# Mutating a helical minibinder against a PucR helix-turn-helix protein

The surface this binder covered was a mostly helical patch of hydrophobic side chains, bordered by aspartates and arginines. It belonged to a PucR C-terminal helix-turn-helix domain-containing protein from the Terrabacteria group, and the 85-residue minibinder lay across it with two helices. All structures and binding effects here were computed, and none was tested by experiment.

Target sequence: MSITDKEVFKDYYNDTLGELIEYDKNNDSNILEVLKYYLENNGSVQKTAEHFYVHRNSINYRLNKVQDILDMDISDLDNRIQLRLAFMVRDMLD

Starting binder: QEQLRKLFIEKLIEFIKELALQFFEEIKDDFEETGDPEEFEAEFKAAVRAFKRFIKFLMRNFPDYNDEFDKLLEFIEELEDEIIN

Predicted starting complex, target first:
Amino acid sequence: MSITDKEVFKDYYNDTLGELIEYDKNNDSNILEVLKYYLENNGSVQKTAEHFYVHRNSINYRLNKVQDILDMDISDLDNRIQLRLAFMVRDMLD
Amino acid sequence: QEQLRKLFIEKLIEFIKELALQFFEEIKDDFEETGDPEEFEAEFKAAVRAFKRFIKFLMRNFPDYNDEFDKLLEFIEELEDEIIN
Repeated sequence: MSITDKEVFKDYYNDTLGELIEYDKNNDSNILEVLKYYLENNGSVQKTAEHFYVHRNSINYRLNKVQDILDMDISDLDNRIQLRLAFMVRDMLD
Repeated sequence: QEQLRKLFIEKLIEFIKELALQFFEEIKDDFEETGDPEEFEAEFKAAVRAFKRFIKFLMRNFPDYNDEFDKLLEFIEELEDEIIN
């Protein structure tokens, strides 16, 4: 896969996740990994809180931040699946 | 030059087909053991919609190859039929 191939895929996932990537970089935070785990675990705040060793309120705060940053309702099925595809494309390039 | 561009598009489309199979398998695996058939169908149809949106994004970046990407969209629809039926 040429460098041009990687650029279009990178453009794709940055269109979806880019603002969260910049947020984590600028704040030295892990909001992307929290979101990824949440989506992969059936939207369970409880399981996500347990995995990251934080209270549920901390997870809810971060998920609300995700929604504000992306201007997206993450309880919507299509939005959740779109985010999962974006993570898959990102992980493929790693 | 044009020959190389066409080979590039053909390889890209094959890669995207492989990515589709991997993505749909991930969605299928998530719900294989616990899924209500109607809930699985809804999630899988959402996965198909998401992947079609991704393909349409790619089409905008390669506007001279609409026929090739249309065939890719048809492939995705055939995969959907195979998995849901």

Each candidate was made by mutating the running best, initially the starting binder, and was compared with it. Mutated positions always belong to the binder.

## 1. I to T at position 16

I16, in the first helix, only grazed target F9. With threonine there, predicted binding was essentially unchanged, and the mutation was not kept. T16 had no stable target contact, suggesting that the original touch contributed little.

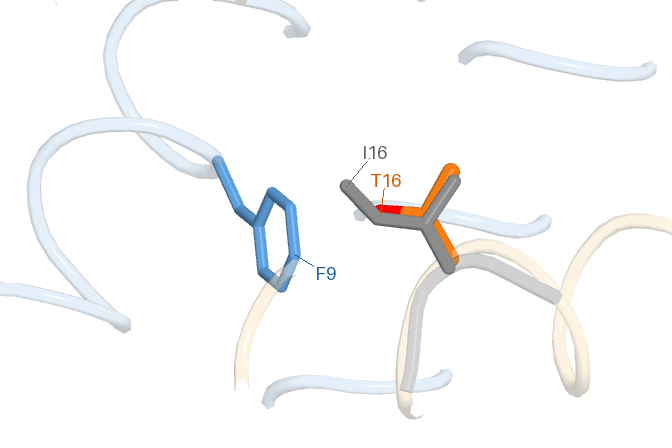
I to T at position 16, with the old side chain in gray, the new one in orange and target F9 in blue. In every panel, a dashed line is a polar contact in that particular model; the discussion ignores those that don't recur across predictions.

## 2. F to L at position 23, D to E at position 30

F23 lay against target I81, R84, L85 and M88, while D30 formed a salt bridge with R84. The pair reduced predicted binding and was dropped. The binder shifted, L23 reached only I81, and E30 had no lasting partner. Losing either the broad ring or the charge pair could have been responsible.

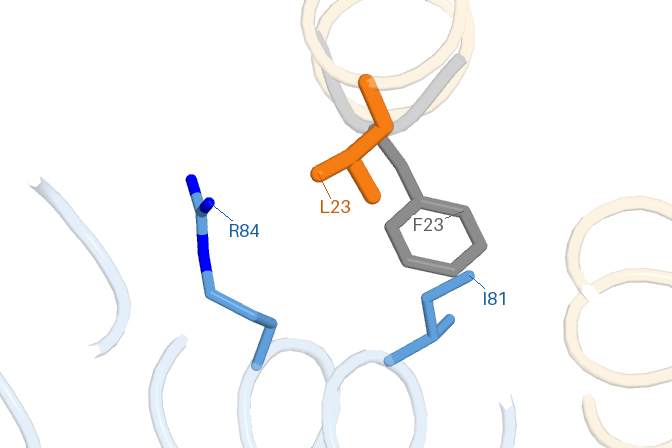
F to L at position 23 near target I81 and R84, with the old binder overlaid on the new pose.

## 3. F to Q at position 54

F54, in the second helix, sat among target F9, Y12, L85 and V89. By the model, this candidate was less likely to bind. The binder docked differently, with Q54 against target I81, Q82 and L85. A polar amide was probably a poor substitute for a ring in that hydrophobic cluster.

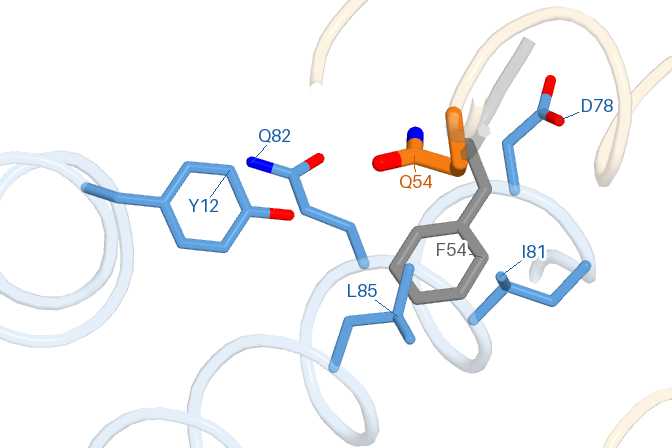
F to Q at position 54, old binder overlaid, with target Y12, D78, I81, Q82 and L85.

## 4. F to D at position 54, L to I at position 58

F54 occupied that same cluster, and L58, a helical turn away, touched target V8 and F9. Predicted binding was greatly reduced. In a different binding arrangement, D54 touched only target L85 and I58 made no consistent contact. Placing a carboxylate against hydrophobic surface was a likely cost, though the isoleucine may have added to it.

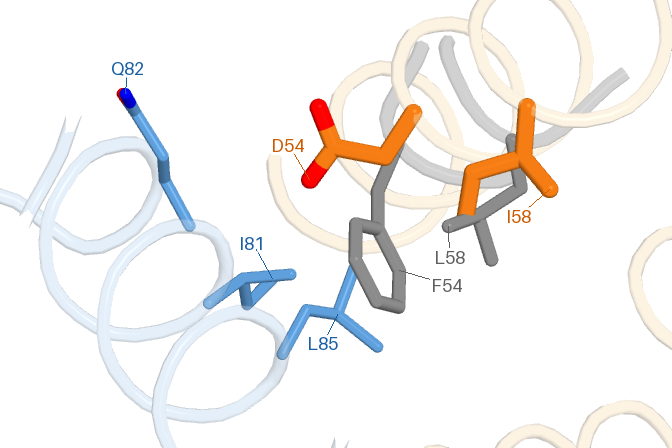
F to D at position 54 and L to I at position 58, old binder overlaid, with target I81, Q82 and L85.

## 5. L to A at position 58

L58 rested on target V8 and F9. Shortening it was expected to hurt. A58 only brushed V8, and binder F54 lost target L85 and V89. In this pose, the leucine may have helped seat the neighboring ring.

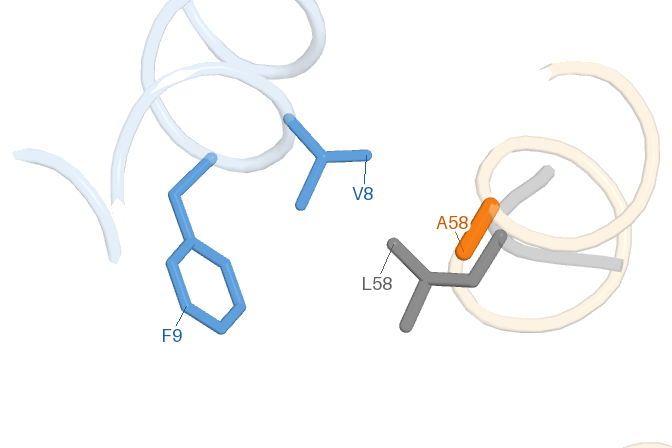
L to A at position 58 beside target V8 and F9.

## 6. N to Q at position 61

N61 touched target V8 from the end of the second helix. Predicted binding stayed about level, so the starting binder remained the running best. Q61 also touched V8, and the extra methylene apparently offered little.

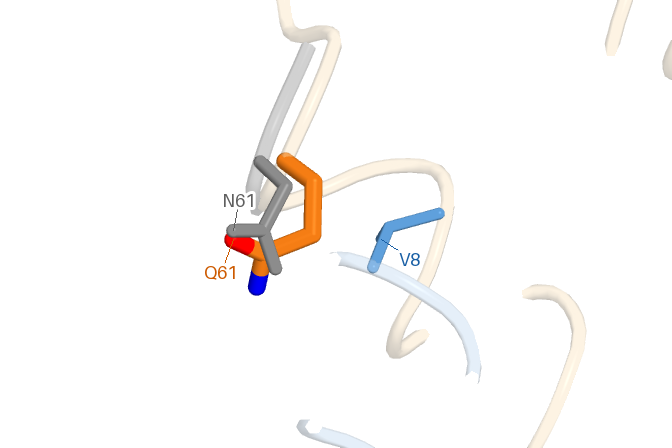
N to Q at position 61 beside target V8.

## 7. F to N at position 54

The F54 ring spanned target F9, Y12, L85 and V89. Asparagine reduced predicted binding. The binder adopted another pose, where N54 hydrogen-bonded to target D78 and met I81, Q82 and L85. The hydrogen bond apparently could not repay the lost aromatic packing.

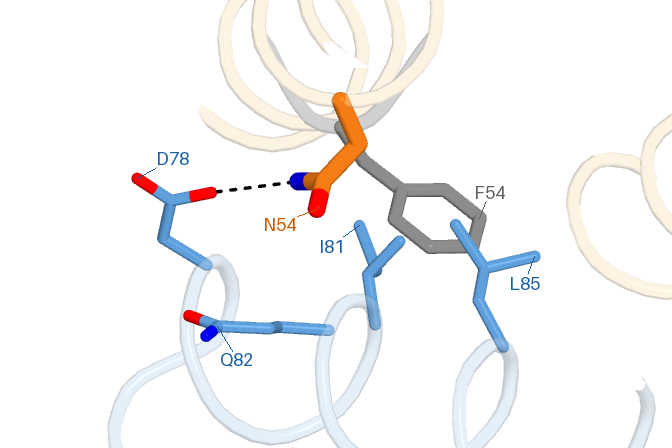
F to N at position 54, old binder overlaid, with target D78, I81, Q82 and L85.

## 8. F to N at position 15

F15, in the first helix, contacted target F9 and M92. Predicted binding improved, and this candidate became the running best.

N15 lay against target M88, and the binder shifted. Binder R5 gained a salt bridge with target D5, binder F8 moved from target D5 to M1, and binder L19 left target M88 and M92. The benefit may have come from a smaller side chain letting the helix settle differently, more than from the amide itself. Later candidates started from these rearranged contacts.

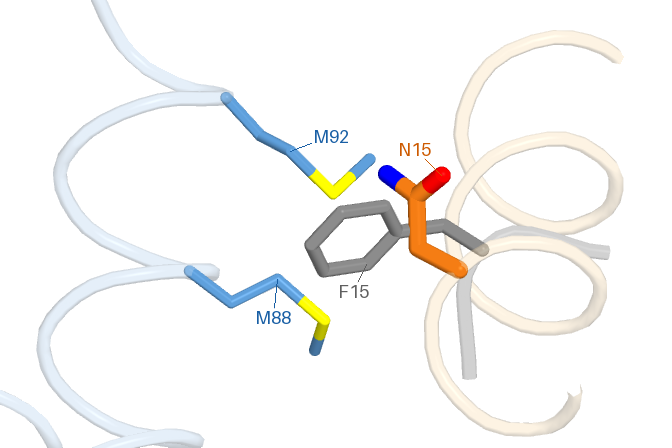
F to N at position 15, old binder overlaid, with target M88 and M92.

## 9. L to N at position 58

In the shifted pose, L58 touched target F9 alone. Asparagine left predicted binding about the same and was not adopted. N58 just skimmed F9, while binder F54 gained target M88. Alanine had been costly here earlier, so either the new pose relied less on this position or asparagine retained enough bulk.

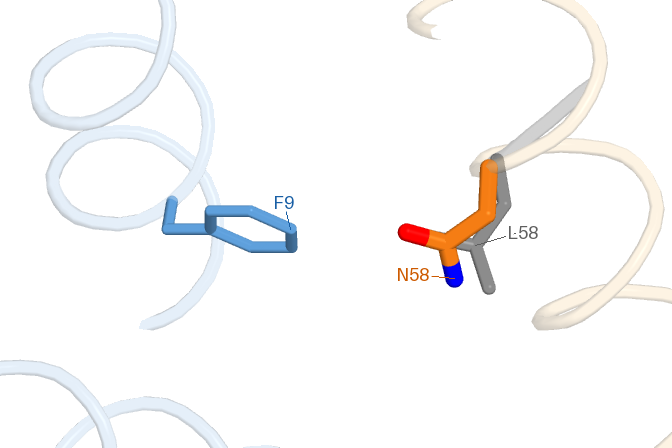
L to N at position 58 beside target F9.

## 10. F to Y at position 23, F to L at position 51

F23 now covered target L77, R80, I81 and R84, and F51 met I81 and L85. This candidate was about as likely to bind, by the model, and was set aside. Y23 held all but R80, while L51 kept only I81. Preserving a ring at 23 and a hydrophobic group at 51 seemed sufficient.

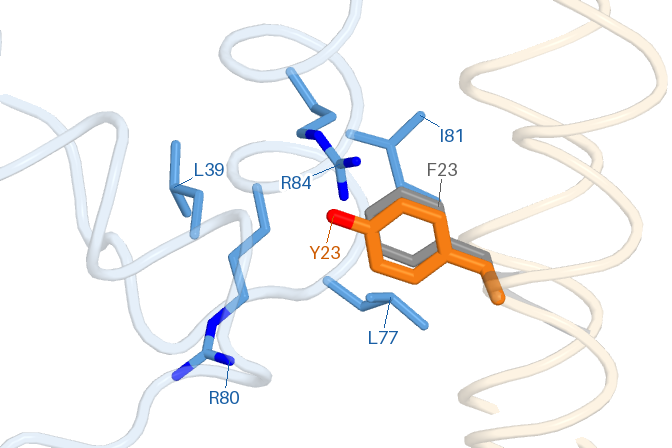
F to Y at position 23 among target L39, L77, R80, I81 and R84.

## 11. F to Y at position 54, F to I at position 57

F54 contacted target Y12, L85 and V89, and F57 leaned on V8 and Y12. Together the mutations were expected to hurt. Y54 hydrogen-bonded to target D78 and Q82 and touched I81 and L85, leaving Y12 and V89, while I57 retained only Y12. The hydroxyl may have drawn the ring toward polar partners, but the smaller residue at 57 could also have mattered.

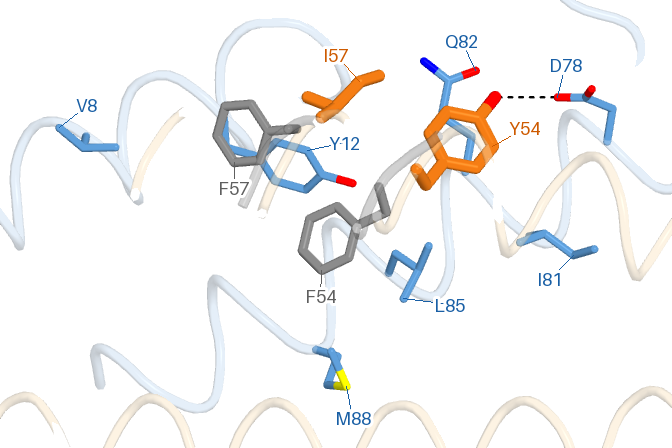
F to Y at position 54 and F to I at position 57, with target residues including V8, Y12, D78, Q82 and L85.

## 12. E to A at position 26, E to D at position 43

E26 formed a salt bridge with target R80, and E43 lightly touched target L77. Predicted binding hardly moved, and neither mutation was kept. A26 had no regular partner, while D43 settled against L77. The salt bridge was perhaps worth little, as is common when water competes for the charges.

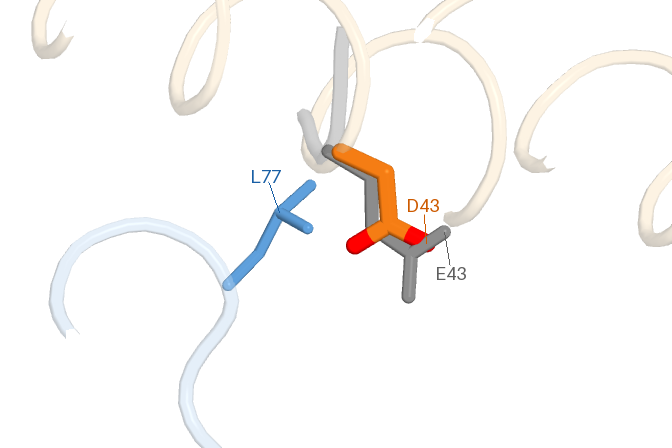
E to D at position 43 beside target L77.

## 13. F to W at position 51, F to I at position 54

Both phenylalanines touched target L85, with F51 also reaching I81 and F54 reaching Y12 and V89. The model made this candidate far less likely to bind. W51 kept only I81, and I54 met target Q82 and L85. Isoleucine probably lacked the ring's reach, and tryptophan may have been too bulky, though their effects could not be separated.

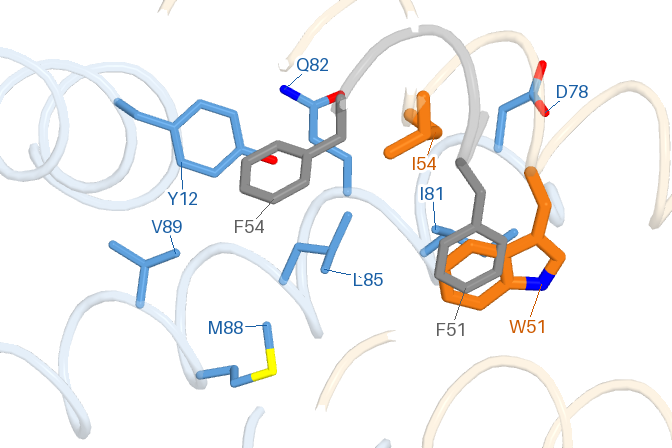
F to W at position 51 and F to I at position 54, with target residues including Y12, I81, Q82, L85 and V89.

## 14. N to Q at position 15, F to Y at position 23

N15 touched target M88, and F23 lay across L77, R80, I81 and R84. Predicted binding was effectively unchanged, so the running best stood. Q15 reached target M92 as well as M88, and Y23 again gave up R80. Both positions appeared to tolerate a close chemical relative.

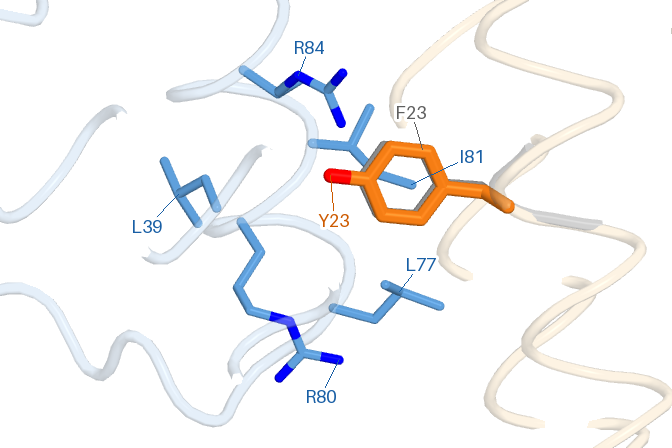
F to Y at position 23 with target L39, L77, R80, I81 and R84.

## 15. E to I at position 26, F to Y at position 62

E26 paired with target R80, while the loop residue F62 touched target D5, V8 and F9. The mutations were expected neither to help nor to hurt and were not retained. I26 met target M88, and Y62 contacted target I3 and V8 and hydrogen-bonded to D11. The new interactions may simply have balanced the old.

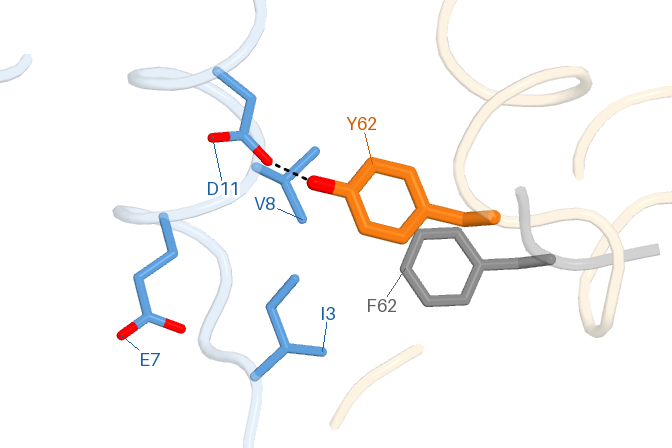
F to Y at position 62, old binder overlaid, with target I3, E7, V8 and D11.

## 16. F to R at position 23

F23 sat among target L77, I81 and the arginines R80 and R84. Predicted binding was reduced. R23 kept I81 and hydrogen-bonded to target N42, but its positive charge lay close to R84. Repulsion and lost packing probably outweighed the new bond.

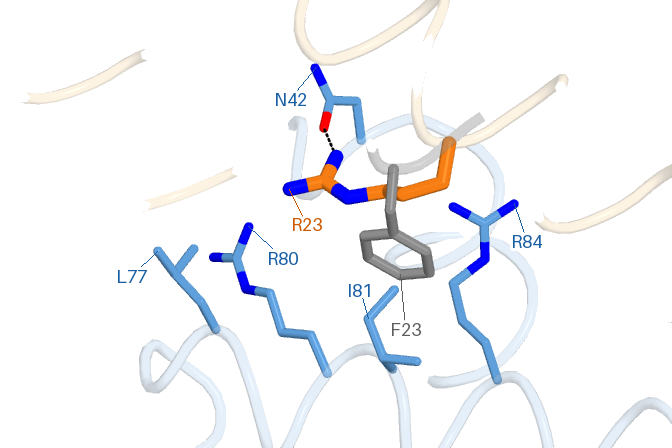
F to R at position 23 with target N42, L77, R80, I81 and R84.

## 17. I to T at position 16, A to T at position 46

I16 made glancing contact with target M88, and A46 had no persistent target contact in this pose. The candidate was more likely to bind, by the model, and became the running best.

T16 still only grazed M88, but T46 lay against target L77 and D78, and binder F54 gained M88. Threonine's methyl and hydroxyl plausibly suited a spot between a leucine and an aspartate. That pointed toward position 46, although T16 had been neutral alone only in the earlier pose, so its contribution remained open.

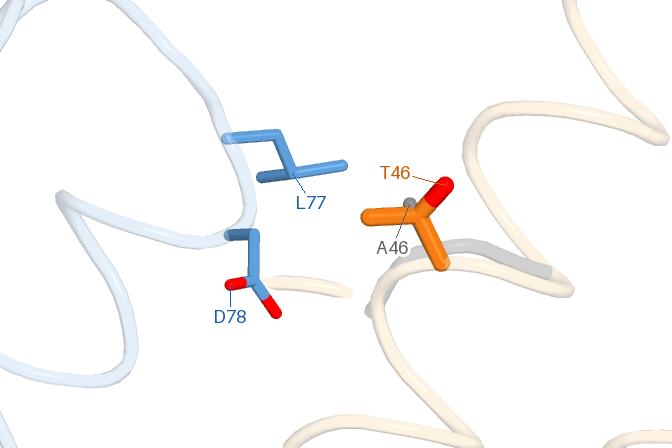
A to T at position 46 beside target L77 and D78.

## 18. K to A at position 11, Q to E at position 22

K11 rested on target M92, and Q22 hydrogen-bonded to target R84. Predicted binding was much the same, and the pair was not carried forward. A11 scarcely reached M92, while E22 formed a salt bridge with R84. A gain may have offset a loss, or neither mattered much.

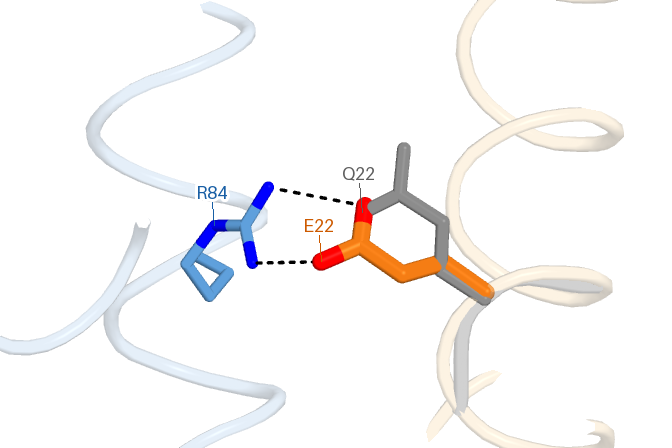
Q to E at position 22 beside target R84.

## 19. L to W at position 19

L19 fitted against target R84 and L85. Tryptophan was expected to hurt and was rejected. W19 traded L85 for target M88, and binder F23 and E26 both lost target R80. The larger ring may have disturbed the seating of that stretch of helix.

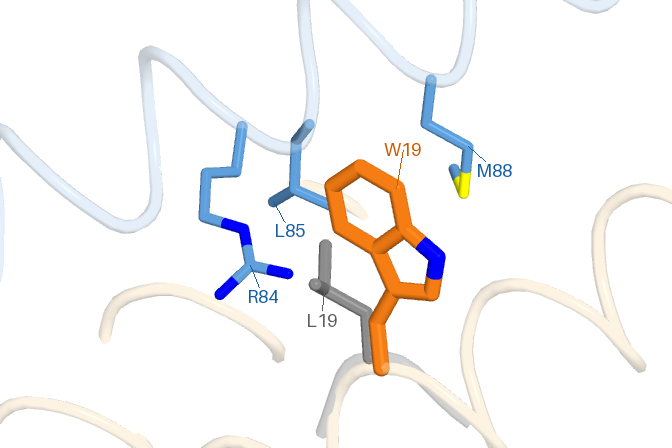
L to W at position 19 with target R84, L85 and M88.

## The resulting binder

Candidate 17 was the overall best, carrying F to N at position 15, I to T at position 16 and A to T at position 46. Its predicted binding was improved over the start, and its interface was modeled with confidence.

Final binder: QEQLRKLFIEKLIENTKELALQFFEEIKDDFEETGDPEEFEAEFKTAVRAFKRFIKFLMRNFPDYNDEFDKLLEFIEELEDEIIN

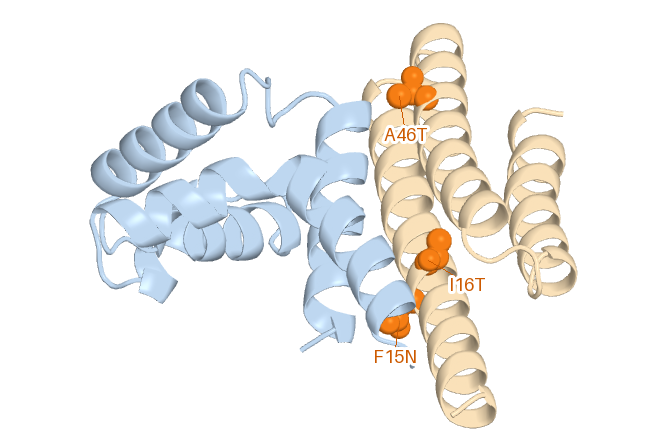
The final complex, with the target in pale blue, the binder in pale orange and side chains differing from the start as orange spheres.

## What this target wants from a binder

The predictions most clearly favored phenylalanine at binder position 54, against target Y12, L85, M88 and V89. Glutamine and asparagine each reduced predicted binding, as did pairs containing aspartate, tyrosine or isoleucine. At position 23 they favored phenylalanine or tyrosine over target L77, I81 and R84, and at position 19 leucine rather than tryptophan.

Around that core, the model preferred an amide to the original ring at position 15, near target M88 and M92. It also favored threonine at 46, beside target L77 and D78, introduced together with threonine at 16. Candidates altering the polar residues at 11, 22, 26, 43 and 61 made little predicted difference.

The predictions argued against giving up aromatic packing at 23 or 54 for a hydrogen bond, placing a positive charge beside target R84, and, at least in the starting pose, trimming position 58 to alanine.